The target was a PIN domain-containing protein from Methanobacteriaceae.

Target sequence: MIFIDASFIIALVLEKDEFHEKAVKLLSNIMTEDKIITMPMVVETINLIGSCNGGKVGVKIYEYIKDNYTIINYDKLLDESIIHFLKYDGTLSLADSTAVNVMKNQGISEIYSFDSDFDKVDGIIRVH

Starting binder sequence: MSKKELNRIFFMRLVEKAGEDYDDSRIARAFILLSSEVEEEDLDLWVEILVEILREYPDITVEEFVEKVEERFEERKQ

This is the structural model for those sequences.
């Protein structure tokens, strides 16, 4: 199991993203993996892609995520995640804090992300 | 077969069909944008169309790509 951050999916989709080539080279590595993402990160991803490439493309990426990822969403997700948001004094967004929460609860050690803010979190290895 | 397994086969066949003519970026685009549309019975048709469009239109935008591929699929599915 691996965790996939919004920045990784955004980099895959947007050809002009600074990290596009890196994301594309890693795509084959994740094809066989159980890929985990949280619903807040899905929302962030689709909002950005929709604003850049239009609603039709945004919907296509939403369907891709539904078909290829396990989307984590449950009633207490934010209540649990706010503890990590507070621990890092808001330097991790609440959405990023949902990733940290799920990773610790499920024993996931690797996050595919171009966001270096995850480097401060103990027990998490950022793959970039 | 499961959707995850179908998508893995779809990705591998896109790579095989494109050969050395395409970089990884264009194959990633085809897979990510269209994998949700692919059913097992139409797999080979989708692979053929996607690679054809990418070869014919090297500068195609993401929005145009989706439209052209869907149009061509409907034409050939008849």

All structures and outcomes here were predicted by computation, and none was measured.

## Step 1: S35F

The binder bearing S35F was predicted to engage the target far less tightly than the starting design. S35, in binder helix 2, had only grazed target Y64 and N68, and the variant could not be placed reliably on the target. A phenyl ring probably needed more room than this site offered. The starting design remained the working design.

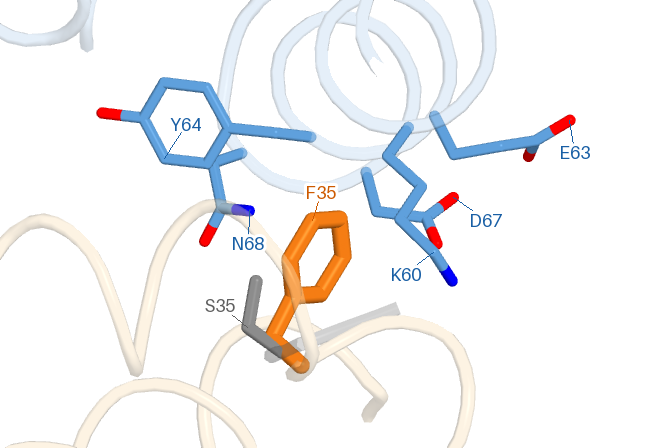
Binder S35F near target E63, Y64, D67 and N68, with the old side chain gray, the new one orange and target residues blue. The close-ups each come from a single predicted structure, whose polar contacts are dashed; some don't hold up in repeat predictions, and the text doesn't count them.

## Step 2: D24Y, A28D, E37D

With D24Y, A28D and E37D made, binding was likely to be poorer. Binder loop residue 24 largely withdrew from target V24. In helix 2, D28 lay against target V24 and L27, a nonpolar setting that probably suited a carboxylate poorly. Binder D37 kept the salt bridge to target K60 but sat near the like-charged E63. The substitutions were dropped.

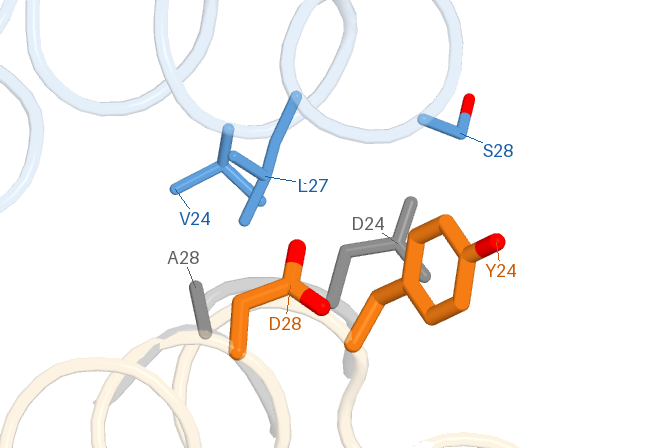
Binder A28D and D24Y with target V24, L27 and S28.

## Step 3: K4R, R29I, I32V

For K4R, R29I and I32V, the predicted direction of binding was upward. In binder helix 1, K4 had only brushed target D34, whereas R4 formed a salt bridge with it and hydrogen-bonded to T70, plausibly helped by arginine's broad guanidinium group. Binder I29 traded a salt bridge with target E15 for packing against E15 and H20. The smaller V32 kept target Y64 but lost L12. No substitution could be credited alone, and all three entered the working design.

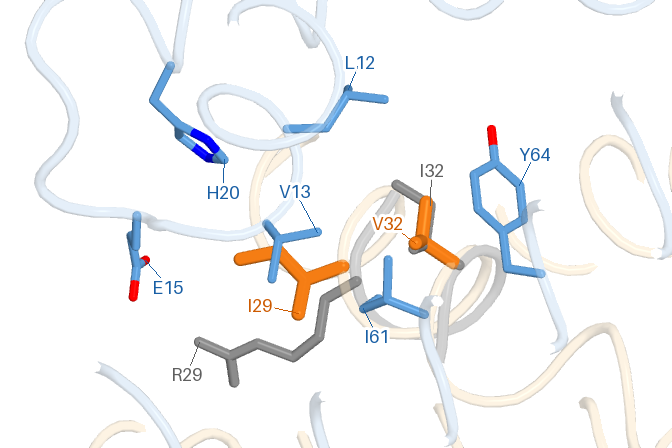
Binder I32V and R29I with target L12, V13, E15, H20, I61 and Y64.

## Step 4: R8Q, E20P, R26T

With R8Q, E20P and R26T, predicted affinity stayed about where it was. R8, in binder helix 1, had been marginal to the interface, while Q8 hydrogen-bonded to the backbone of target M31 and rested on T32. Binder P20 and T26 made no lasting contact. Helix 4 lost its packing on target N53 and K56, perhaps offsetting the new bond. The working design was unchanged.

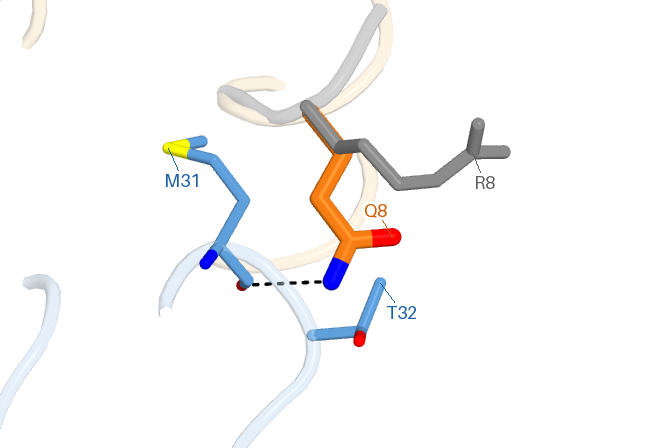
Binder R8Q beside target M31 and T32.

## Step 5: D24F, R26A, F31L

Together, D24F, R26A and F31L were likely to be strongly detrimental to binding. Binder F24 settled on target V24, A26 gave up a faint contact with E15, and L31 reached L27 as well as M31. However, binder A28 came off target V24 and I29 came off H20. Helix 2 may have sat less well without the ring at 31, though the contacts did not clearly explain so large a loss. The set was discarded.

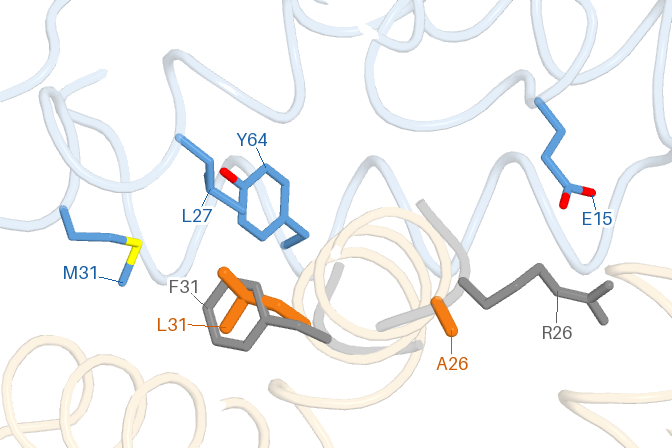
Binder F31L and R26A with target E15, L27, M31 and Y64.

## Step 6: R8Q, F11Y, L50M

The binder bearing R8Q, F11Y and L50M was predicted to engage the target more tightly than the working design. Q8 again bonded to the backbone of target M31, and packed against M31 and T32. Binder Y11 kept the ring's contacts with target L27 and M31 and extended them to S28. M50, in binder helix 3, stayed off the interface. Binder R4 and N7 gained packing on target Y69 and N68, respectively, suggesting a snugger helix 1, and V32 picked up L12. All three substitutions were carried forward.

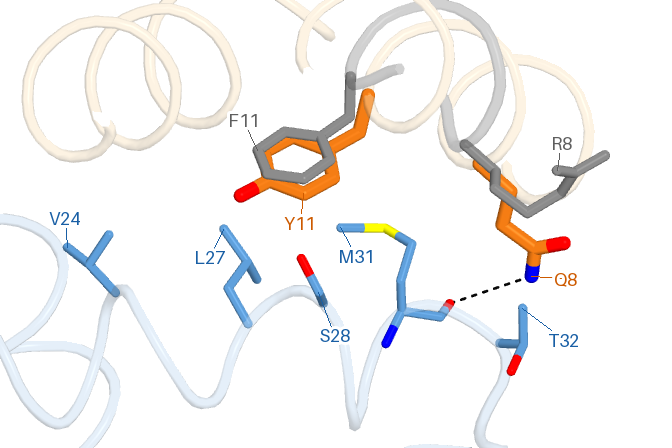
Binder F11Y and R8Q with target V24, L27, S28, M31 and T32.

## Step 7: R4N, S25Y, F31W

Once R4N, S25Y and F31W were made, binding was expected to be much poorer. Binder R4 had packed on target N68 and Y69 and hydrogen-bonded to T70 and the Y69 backbone; asparagine, probably too short, kept only glancing contacts. In helix 2, Y25 exchanged a hydrogen bond to target H20 for one to E15, and W31 spread across L27, M31 and Y64. Either larger ring could also have contributed to the loss. None was kept.

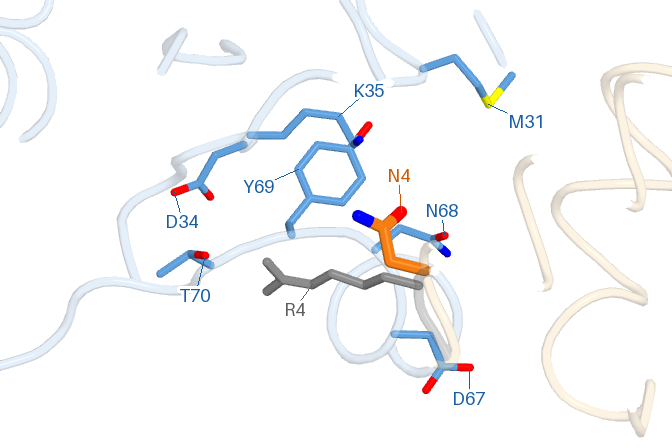
Binder R4N near target M31, D34, N68, Y69 and T70.

## Step 8: F31M, V32W, L34D

For F31M, V32W and L34D, predicted binding went sharply downward, and no dependable bound arrangement emerged. Binder F31 had rested on target M31, V32 on L12 and Y64, and L34 had skimmed K60. Tryptophan may have overfilled the site at 32, but the lost ring at 31 and new charge at 34 were also possible causes. The working design stood.

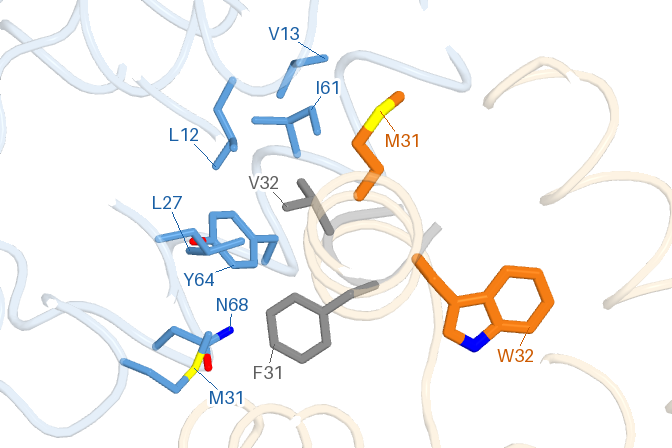
Binder V32W and F31M, laid onto the working design's pose, with target L12, V13, L27, M31, I61 and Y64.

## Step 9: S25A, V62A, E70Q

With S25A, V62A and E70Q, predicted affinity fell. Binder A25 still lay against target H20 but had no hydroxyl to bond with it. In helix 4, A62 largely lost valine's contact with target E15, and neutral Q70 gave up the salt bridge to K60. These losses may have added up, and the substitutions were rejected.

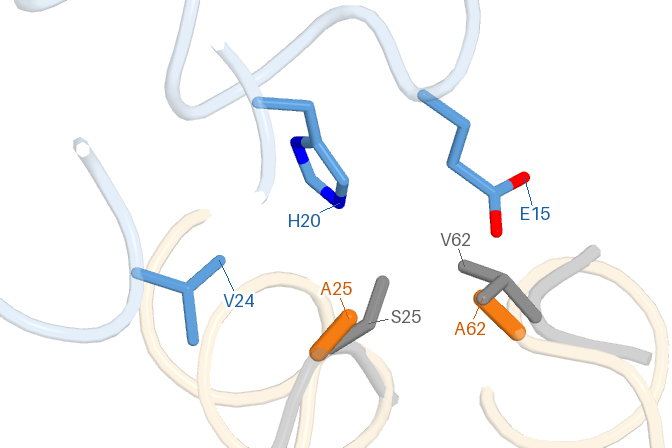
Binder S25A and V62A with target E15, H20 and V24.

## Step 10: R4K, Y11F, V32I

The combination of R4K, Y11F and V32I was likely to be neutral for binding. Binder K4 kept its packing on target N68 but lost arginine's hydrogen bonds. F11 touched the same target residues as tyrosine, and I32 the same as valine. Either those bonds and the tyrosine hydroxyl mattered little, or the larger residue at 32 compensated. The working design was retained.

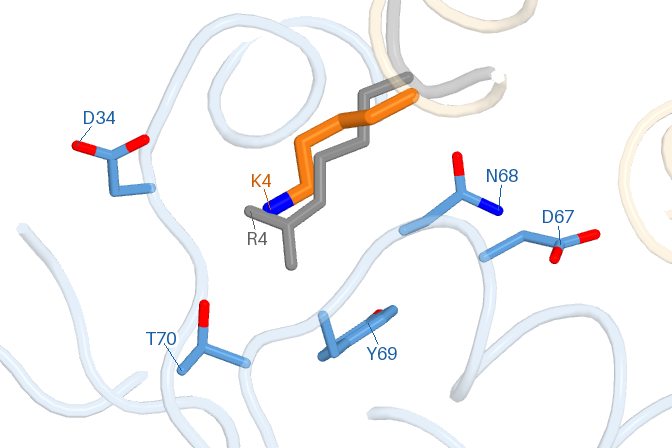
Binder R4K with target D34, D67, N68, Y69 and T70.

## Step 11: K3S, N7K, V32M

The binder bearing K3S, N7K and V32M was predicted to hold the target far less tightly than the working design. S3 no longer reached target D67, and K7 lost asparagine's hydrogen bond to N68. Binder R4 also came away from target N68 and Y69. Although M32 added target V13 to its contacts, the loosening of helix 1 seemed the likeliest source of the loss. The set was dropped.

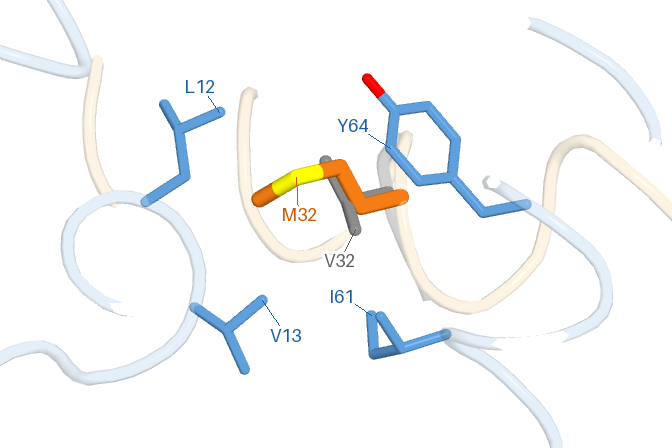
Binder V32M with target L12, V13, I61 and Y64.

## Step 12: K3H, Y11F, S25N

With K3H, Y11F and S25N in place, binding was likely to be poorer. Binder H3 and F11 kept their predecessors' target partners. N25 still packed on target H20, but its hydrogen bond moved to E15, and binder N7 lost its bond to target N68. Since Y11F had been part of a neutral step, these altered bonds were the more plausible cause. Nothing was carried forward.

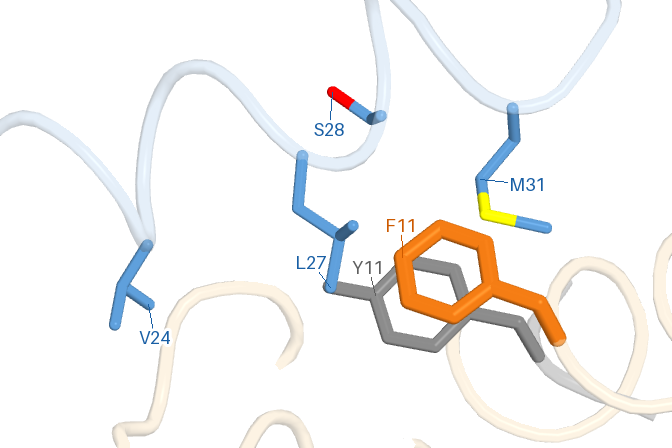
Binder Y11F with target V24, L27, S28 and M31.

## Step 13: N7R

For N7R alone, the predicted direction of binding was steeply downward. Binder R7 still packed on target N68 but lost the hydrogen bond to it, forming a salt bridge with D67 instead. Binder K3 also paired with D67, while R4 lost its packing on target Y69. The compact amide apparently fitted N68 in a way that new charge pairs could not replace. N7 was retained.

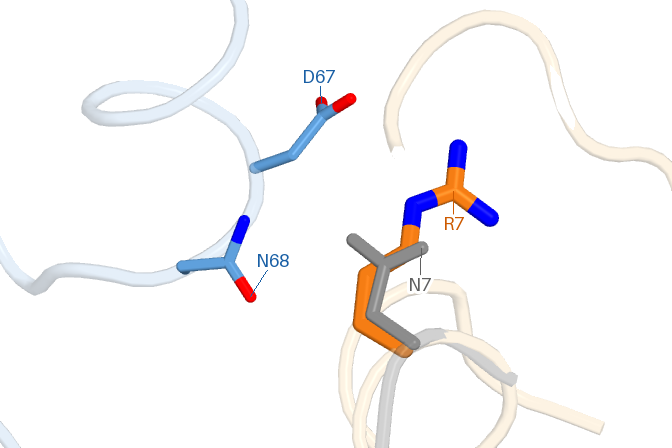
Binder N7R beside target D67 and N68.

## Step 14: F31Y, L34M, E37V

With F31Y, L34M and E37V, predicted affinity stayed roughly level. Binder Y31 kept an aromatic ring on target M31 and also reached L27 and Y64. M34 made no lasting contact, and V37 forfeited the salt bridge to target K60. That bridge was either dispensable or offset by the tyrosine's wider packing. The working design was unchanged.

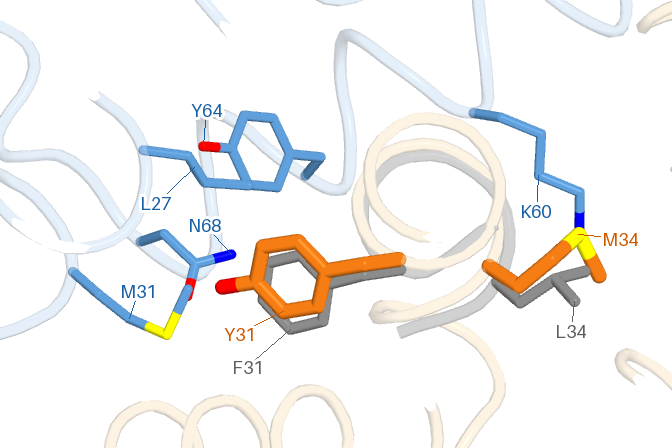
Binder F31Y and L34M with target L27, M31, K60, Y64 and N68.

## Step 15: N7D, L33M, L34S

Taken together, N7D, L33M and L34S were likely to be very detrimental to binding. Binder D7, lacking the amide's hydrogen-bond donor, lost the bond to target N68, and R4 again slipped from N68 and Y69. Binder M33 kept target I61 while trading K60 for V57, and S34 lost a faint contact with K60. The resemblance to step 11 pointed toward position 7, without excluding the others. The set was discarded.

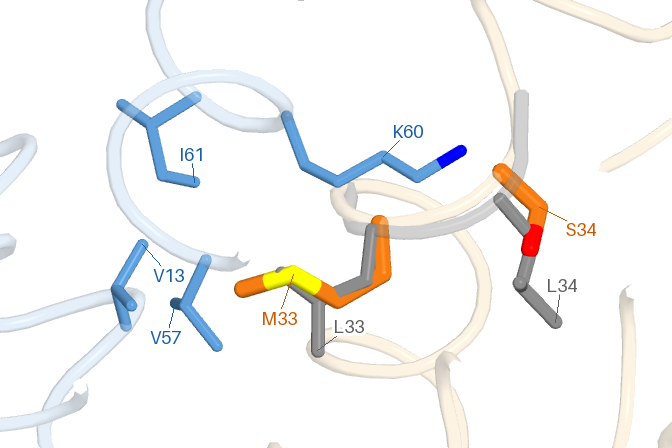
Binder L33M and L34S with target V13, V57, K60 and I61.

## Step 16: V32L

The binder bearing V32L was predicted to engage the target more tightly than the working design. Like valine, L32 packed against target L12 and Y64, while neighboring binder L33 lost contact with K60. With no new partners to explain the gain, leucine may simply have filled this hydrophobic site better, or favored the helix more than β-branched valine. V32L was kept.

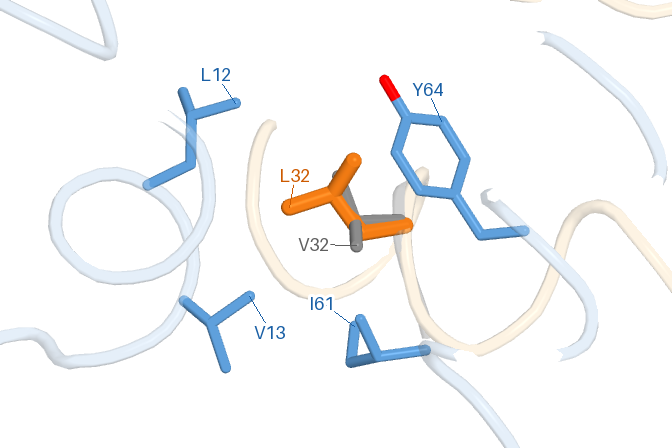
Binder V32L with target L12, V13, I61 and Y64.

## What the target wanted

The best design came from step 16 and was predicted to bind far better than the start, with a confidently modelled interface. It carried K4R, R8Q, F11Y, R29I, I32L and L50M.

Final binder sequence: MSKRELNQIFYMRLVEKAGEDYDDSRIAIAFLLLSSEVEEEDLDLWVEIMVEILREYPDITVEEFVEKVEERFEERKQ

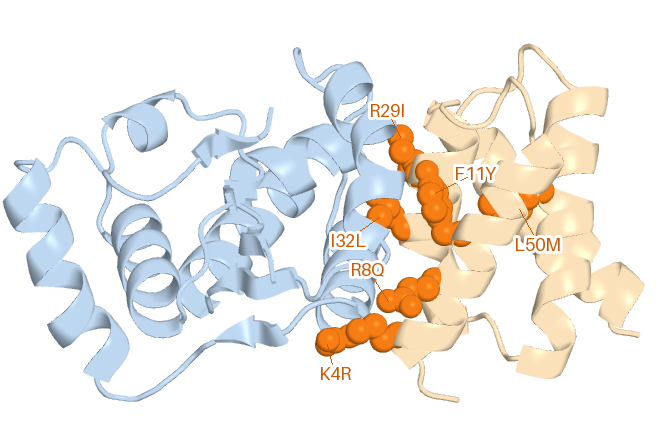
The final complex, with the target pale blue, the binder pale orange and side chains that differ from the start as orange spheres.

Binder helices 1 and 2 carried the interface. In helix 1, the predictions favored asparagine at 7, bonded to target N68; every variant with a charged residue there fared far worse. They also favored a long basic residue at 4 near target N68 to T70, and an aromatic ring at 11 over L27 and M31. Glutamine at 8 bonded to the target M31 backbone, though its benefit was never isolated.

In helix 2, the predictions favored leucine at 32 against target L12 and Y64. Evidence from combined substitutions supported serine at 25 and isoleucine at 29 against target H20, alanine at 28 against V24, and phenylalanine or tyrosine at 31 against M31. Binder L33 on target I61 and the salt bridge from E37 to K60 completed this face.

The predictions argued against charge at binder position 7 and a bulky ring at 35 and, less certainly, against a short residue at 4, an acid at 28, tryptophan at 31 or 32, and small polar residues at 34. Extra contacts or salt bridges did not in themselves bring better predicted binding.